# Side-chain swaps in a minibinder against peroxisomal-coenzyme A synthetase

The surface that the binder covered on peroxisomal-coenzyme A synthetase combined helices, strands and loops into a largely nonpolar patch, dotted with acidic side chains and a lysine. The 83-residue minibinder met it mainly through its first helix.

Target sequence: MHGVRDKQGRGLSGRLKELINRGGEKISPLEVDGALLAHPWVAEAVSFGAPDPKYGEVVAAAVVLKEGWEGAFEGADEAAKEAAAVESIREATGKVLSGFKVPGKGLLFVTKALPKGATGKVQRRHMPAAFLGDKA

Starting binder sequence: PLLNPPALELDFARRMYRYQYRAFRLEGDPAARRALLGEMAEAFRRFFRENGIEDPARFLAENAADLPIDPEFLRQFERALLQ

Structure prediction before any mutation:
Amino acid sequence: MHGVRDKQGRGLSGRLKELINRGGEKISPLEVDGALLAHPWVAEAVSFGAPDPKYGEVVAAAVVLKEGWEGAFEGADEAAKEAAAVESIREATGKVLSGFKVPGKGLLFVTKALPKGATGKVQRRHMPAAFLGDKA
Amino acid sequence: PLLNPPALELDFARRMYRYQYRAFRLEGDPAARRALLGEMAEAFRRFFRENGIEDPARFLAENAADLPIDPEFLRQFERALLQ
Repeated sequence: MHGVRDKQGRGLSGRLKELINRGGEKISPLEVDGALLAHPWVAEAVSFGAPDPKYGEVVAAAVVLKEGWEGAFEGADEAAKEAAAVESIREATGKVLSGFKVPGKGLLFVTKALPKGATGKVQRRHMPAAFLGDKA
Repeated sequence: PLLNPPALELDFARRMYRYQYRAFRLEGDPAARRALLGEMAEAFRRFFRENGIEDPARFLAENAADLPIDPEFLRQFERALLQ
């Protein structure tokens, strides 16, 4: 079972293809999601592995922010508000996770809604194409 | 630029990761990869122009070095910018 992949990709610590594998370090997306969700502005979060030439994968994530989160950013344009939110979320997440588990600056995305599959559920395997692909 | 506002750095980082992701998926198709590098060069020329970046090589050295971007891909992109 260890390292053996079935059709579901299941392993002893859960599903293997759901783990983010950074240079041999297995990172739980659920741990990352939980840390992101702890931030007061975050309504929804999904972490995923982004392909990386050095590590194979690195941590990326997408978040949906709560209604009214912008109240902290009087007068700023949308890009400035988003960048401030990304900085705040990454900083808070870094206080509770090892740095390599924190989504990289260009790998933390803010969106109005997380893409959902045919079942109406967020499917982690579709997130790289959704946020890194040519239609992102 | 001058001073790099956080929004500029975020936009740059996201664009770099997106092109690398697309290039990674074109690993077995050299013609498509060359076309992608040309597209990227054109897009980044607009990005530099729109943001008042007068020295793209310096900007890349200062802002791409800490991103986990494949050095060979970055070299290929830099060559495409000079065309």

All structures and binding outcomes here were computed predictions, not measurements. At each step, a script made swaps in the reference, meaning the best design so far. Swaps always name binder residues.

## Step 1. A7→V and R14→W

According to the structural model, A7→V with R14→W sharply decreased binding. In the starting design, A7 touched target A79. R14 formed a salt bridge with target E82, lay against target G106 and F109, and hydrogen-bonded to the backbone of target L108. The variant had no reliable placement. A rigid indole may have fitted poorly where a flexible chain reached the backbone, though the valine could also have contributed. The starting design remained the reference.

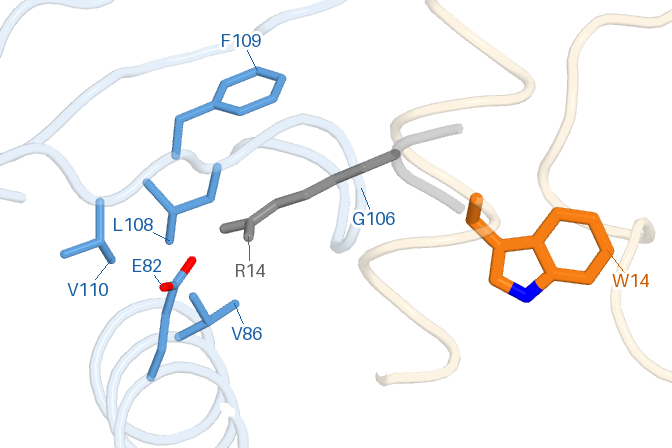
R14→W near target E82, G106, L108 and F109, with the old side chain gray, the new one orange and target residues blue. In every panel, a dashed line is a polar contact in that particular model; the description keeps to bonds found in a majority of the models.

## Step 2. Y17→V and R22→N

Judged against the reference, Y17→V with R22→N conferred greatly diminished predicted binding. Y17 had covered target G106 and L107, and R22 had reached target D134. The new contacts were uncertain. Asparagine gives up the length and positive charge that suit an aspartate partner, while valine, branched close to the backbone, is a poor helix former. Either could have mattered, and neither was kept.

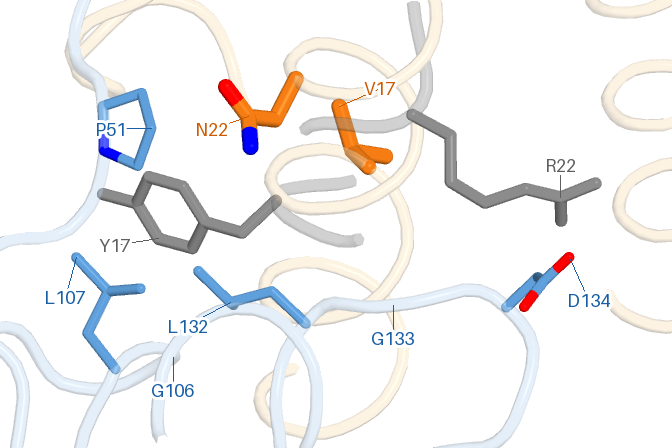
Y17→V and R22→N beside target G106, L107 and D134.

## Step 3. Y17→A and I53→V

With Y17→A and I53→V, the modeled interaction was strongly reinforced. Alanine kept the contact with target L107 and gave up target G106. Binder position 53, in a loop, had no steady target contact before or after. Elsewhere, binder Q20 gained a hydrogen bond to target D52, and binder R22 gained a salt bridge with target D134. A small, helix-favoring residue may have let the helix settle into these polar contacts, although the two swaps were not tested separately. Both entered the reference.

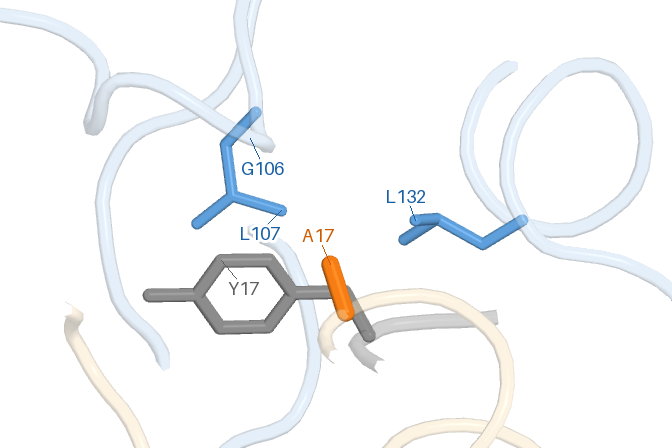
Y17→A beside target G106, L107 and L132.

## Step 4. R18→M and P68→N

With the reference as the baseline, R18→M and P68→N lowered predicted affinity steeply. R18 had hydrogen-bonded to the backbone of target F131 and rested against target L132, while P68, in a binder loop, touched target L107. No dependable complex emerged. Methionine can mimic arginine's nonpolar stem but cannot donate its hydrogen bond, and losing proline may have loosened the loop. The pair was dropped.

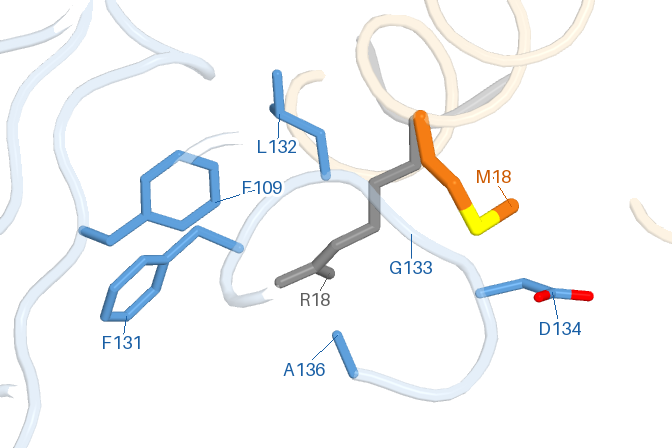
R18→M near target F109, F131 and L132.

## Step 5. R14→Y, Y21→I and D70→Y

For R14→Y, Y21→I and D70→Y, the model expected binding to fall a long way. The Y21 ring had spanned target P51, P128, L132 and G133, and binder loop residue D70 had touched target P53. The variant's position was unresolved. Isoleucine probably could not cover the same broad patch, and tyrosine at 14 may have disrupted the hydrogen bond to target L108. The loss could not be assigned to one swap, and none was retained.

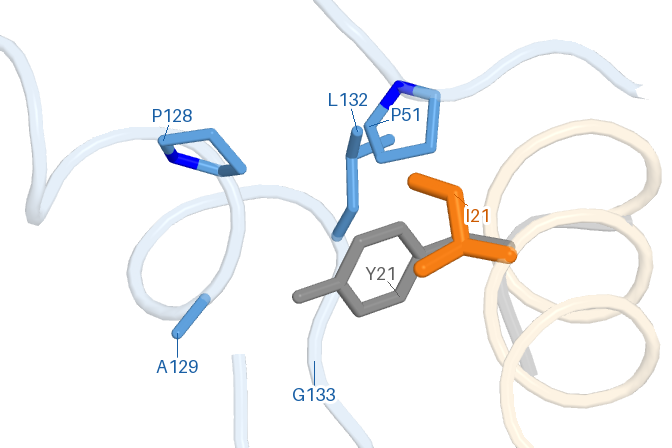
Y21→I among target P51, P128, L132 and G133.

## Step 6. R14→Q, A64→V and A80→V

R14→Q, A64→V and A80→V rendered the binder about as potent as the reference in predicted binding. Glutamine lost the salt bridge with target E82 but preserved the contacts with target G106 and F109 and the hydrogen bond to target L108. This suggested that position 14 needed a slender donor more than a positive charge. Binder positions 64 and 80, in the third and fourth helices, stayed off the interface. Binder Y21 picked up target A129, while binder Q20 lost target D52 and P53. The reference was unchanged.

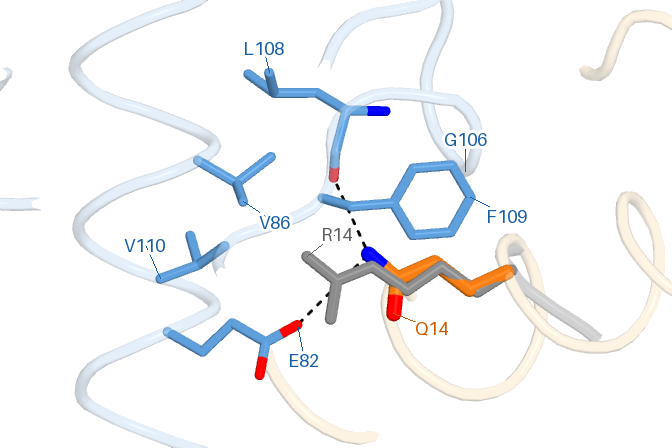
R14→Q near target E82, G106, L108 and F109.

## Step 7. L10→I and Y21→M

According to the structural model, L10→I with Y21→M greatly decreased binding. L10 had nestled among target A83, V86 and K105, and Y21 had bridged target P51 and the region around target L132. The model could not place the variant with confidence. Both replacements are hydrophobic, so shape probably mattered at one or both sites: isoleucine moves the branch point, and methionine lacks a flat ring. Both were discarded.

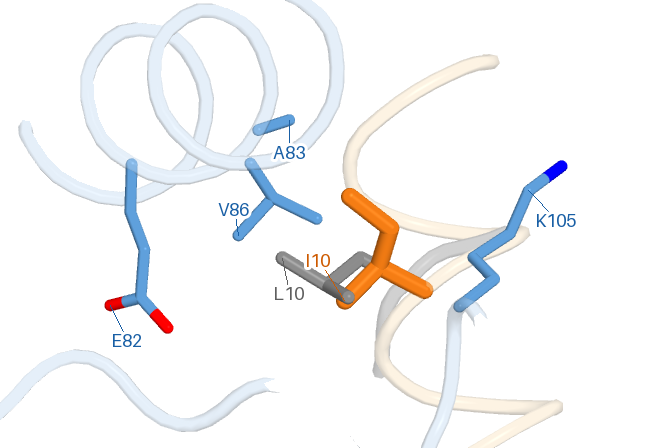
L10→I among target E82, A83, V86 and K105.

## Step 8. R18→Y and R22→K

Judged against the reference, R18→Y with R22→K conferred much weaker computed binding. The two arginines had supplied the hydrogen bond to the target F131 backbone and the salt bridge with target D134. Their replacements' contacts could not be established. Tyrosine may have been too rigid to reach that backbone, and lysine, though still positive, lacks arginine's broad hydrogen-bonding head. The reference stood.

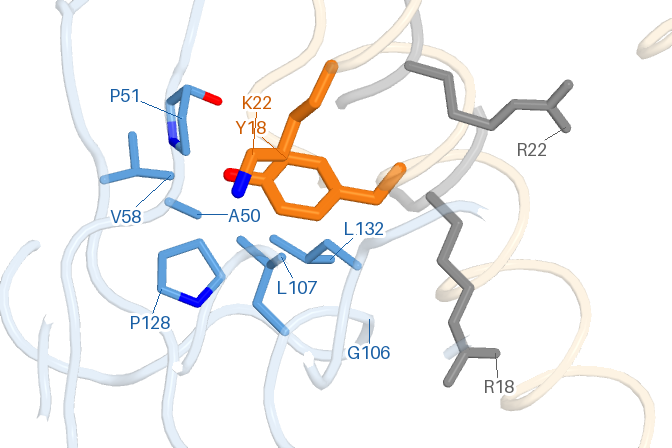
R18→Y and R22→K with target P51, L107, P128 and L132.

## Step 9. R14→Y, Q20→F and F24→L

With R14→Y, Q20→F and F24→L, the predicted interaction was severely undermined. Q20 had hydrogen-bonded to target D52 and touched target P53, and F24 had leaned on target P51. No trustworthy arrangement was found. Step 6 had lost the Q20 contacts with little net effect, so likelier causes were crowding by the new rings at 14 or 20, or poorer coverage of the proline by leucine. All three swaps were dropped.

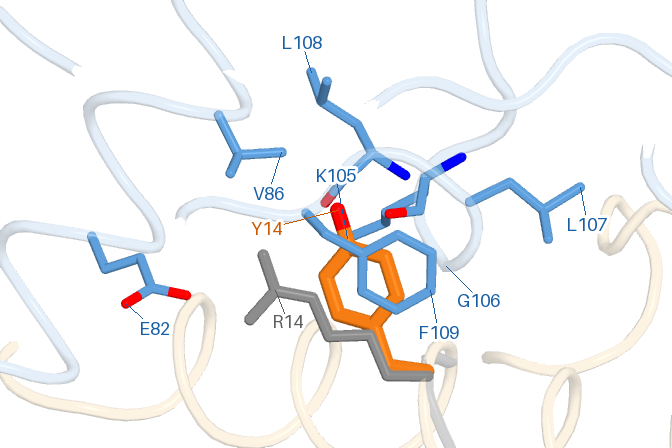
R14→Y near target E82, G106, L108 and F109.

## Step 10. A17→Q and D70→W

Relative to the reference, A17→Q and D70→W lowered expected affinity drastically. A17 had sat against target L107 and D70 against target P53, but the variant's binding geometry was uncertain. Both swaps added bulk. Glutamine may have undone the fit reached in step 3, or tryptophan may have crowded the target loop. Neither was carried forward.

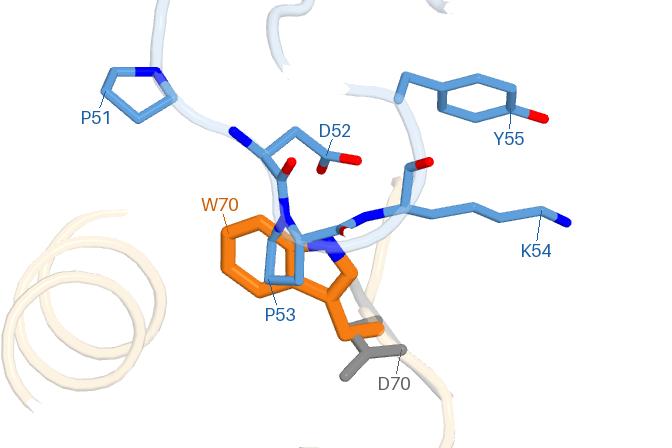
D70→W beside target D52, P53, K54 and Y55.

## Step 11. R14→Q and L60→I

For R14→Q with L60→I, the model expected binding to rise. Glutamine again gave up the salt bridge with target E82 while holding target G106, F109 and the L108 backbone. Binder position 60, in the third helix, made no lasting target contact with either side chain. Binder R18 gained a contact with target F109, and binder Q20 lost its hydrogen bond to target D52.

Because R14→Q had also been part of the neutral step 6, the gain could not be credited to it alone. The accompanying swaps may have affected the binder's own fold differently, but the contacts did not settle this. Both swaps joined the reference.

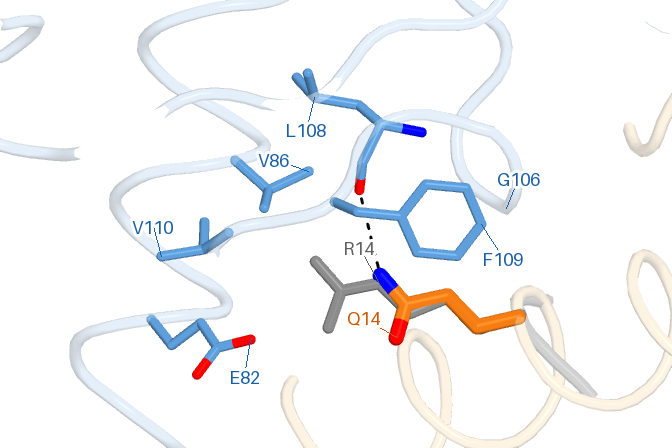
R14→Q with target E82, V86, G106, L108 and F109.

## Step 12. L10→P and R18→I

L10→P and R18→I rendered the binder far less potent in modeled binding. L10 had fitted against target A83, V86 and K105. R18 had run along target F109, L132 and A136 while bonding to the target F131 backbone. The variant found no convincing position. Proline probably distorted the first helix, and isoleucine offers neither arginine's reach nor a side-chain donor. Both were set aside.

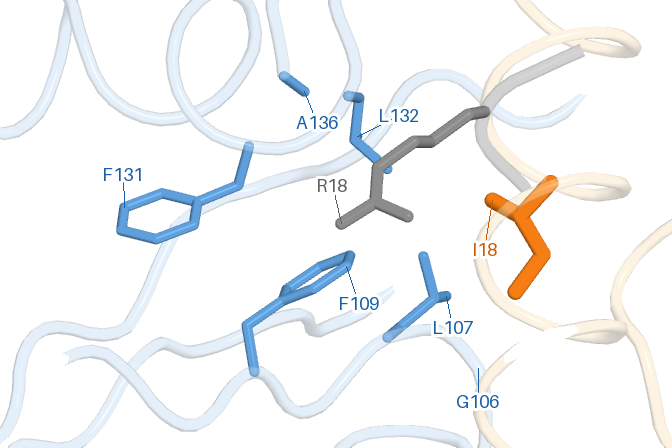
R18→I near target F109, F131, L132 and A136.

## Step 13. E9→D, Q14→E and R18→F

According to the structural model, E9→D, Q14→E and R18→F decreased binding by a wide margin. E9 had formed a salt bridge with target K105, while Q14 and R18 had bonded to the target backbone at L108 and F131. The resulting complex was too uncertain to interpret. Neither glutamate nor phenylalanine normally donates a side-chain hydrogen bond, so both backbone links were plausibly lost, and the shorter aspartate may have missed the lysine. None was kept.

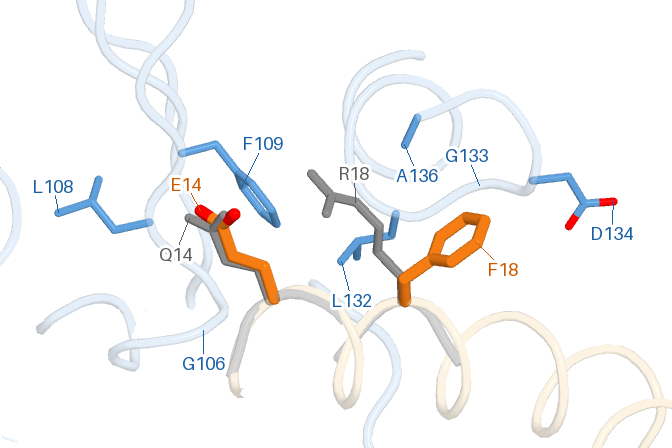
Q14→E and R18→F near target G106, L108, F109 and L132.

## Step 14. L2→V and F24→Y

Judged against the reference, L2→V with F24→Y conferred far poorer predicted binding. L2, in the binder's opening loop, had only grazed target D77, and F24 had met target P51. The variant could not be positioned reliably. An added hydroxyl might have been unwelcome beside the nonpolar proline, but the contacts did not explain so large a loss from such mild swaps. The reference held.

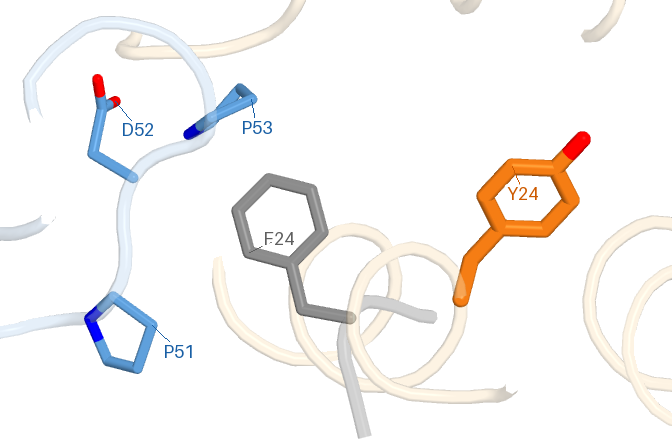
F24→Y beside target P51, D52 and P53.

## Step 15. L2→E, L10→Y and A13→L

With L2→E, L10→Y and A13→L, the computed interaction was badly undermined. L2 had been peripheral, whereas L10 and A13 both touched target K105, with L10 also meeting target A83 and V86. No well-defined complex resulted. Enlarging two residues a helical turn apart may have pushed the helix off this surface, and glutamate at 2 could have been repelled by target D77. All three were discarded.

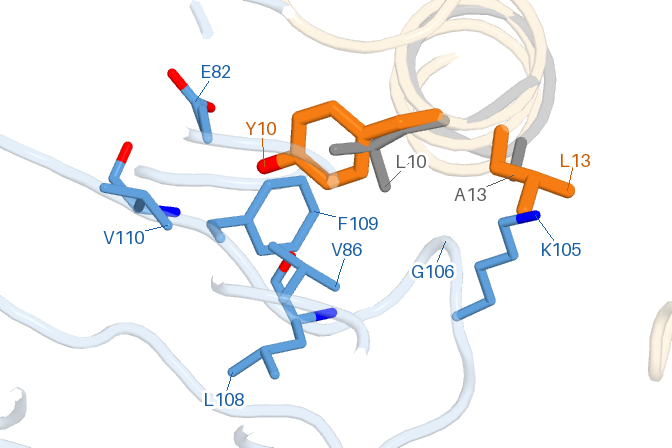
L10→Y and A13→L near target E82, V86, K105 and G106.

## Step 16. P6→A, D66→E and P68→H

With the reference as the baseline, P6→A, D66→E and P68→H raised predicted affinity. Binder position 6 only brushed target A83 before and after. In the binder loop, D66 had lacked a steady target partner, whereas E66 formed a salt bridge with target K105, plausibly because of its extra methylene. H68 kept proline's contact with target L107 and added target V58. The loop's wider reach was a reasonable explanation, though no swap was isolated. All three were kept.

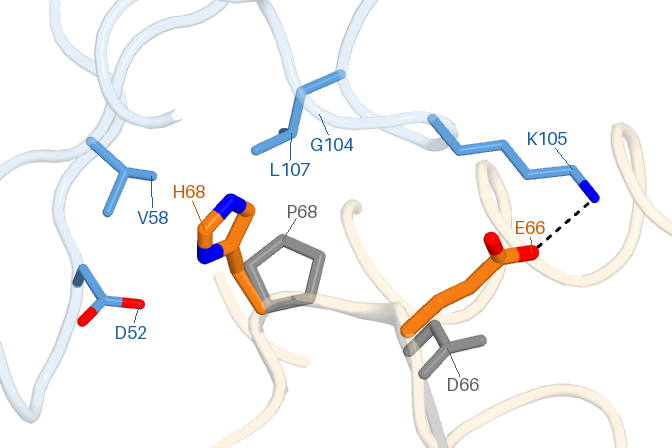
D66→E and P68→H near target V58, K105 and L107.

## The resulting design

The step 16 design was the best overall, with a confidently modeled interface and far better predicted binding than the start. It carried P6→A, R14→Q, Y17→A, I53→V, L60→I, D66→E and P68→H.

Final binder sequence: PLLNPAALELDFAQRMARYQYRAFRLEGDPAARRALLGEMAEAFRRFFRENGVEDPARFIAENAAELHIDPEFLRQFERALLQ

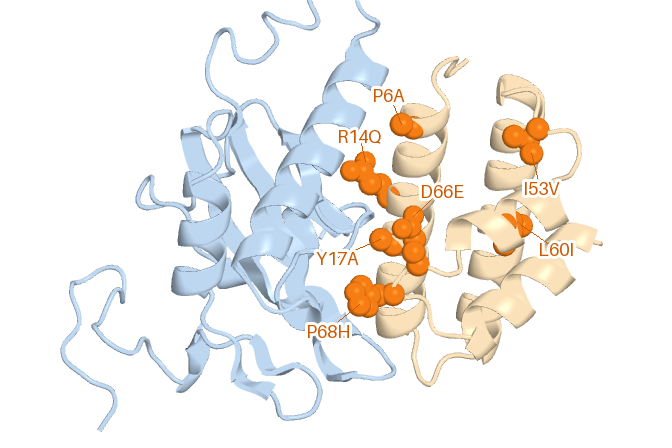
The whole final complex, with the target pale blue, the binder pale orange and side chains that differ from the start as orange spheres.

## What this target wants from a binder

The predictions favored a first helix with closely fitted nonpolar contacts: leucine at 10 against target A83 and V86, alanines at 13 and 17 against target K105 and L107, tyrosine at 21 across target P51, P128 and L132, and phenylalanine at 24 beside target P51. They also favored flexible donors to the target backbone, with glutamine or arginine at 14 for target L108 and arginine at 18 for target F131. In the best model, binder E9 and E66 paired with target K105, binder R22 paired with target D134, and binder H68 covered target V58 and L107.

The predictions disfavored variants with aromatic or acidic residues at binder position 14, replacements for L10, R18, Y21, R22 or F24, or added bulk at 13, 17, 20 or 70. Since every swap came with others, these cautions apply most firmly to the combinations tried.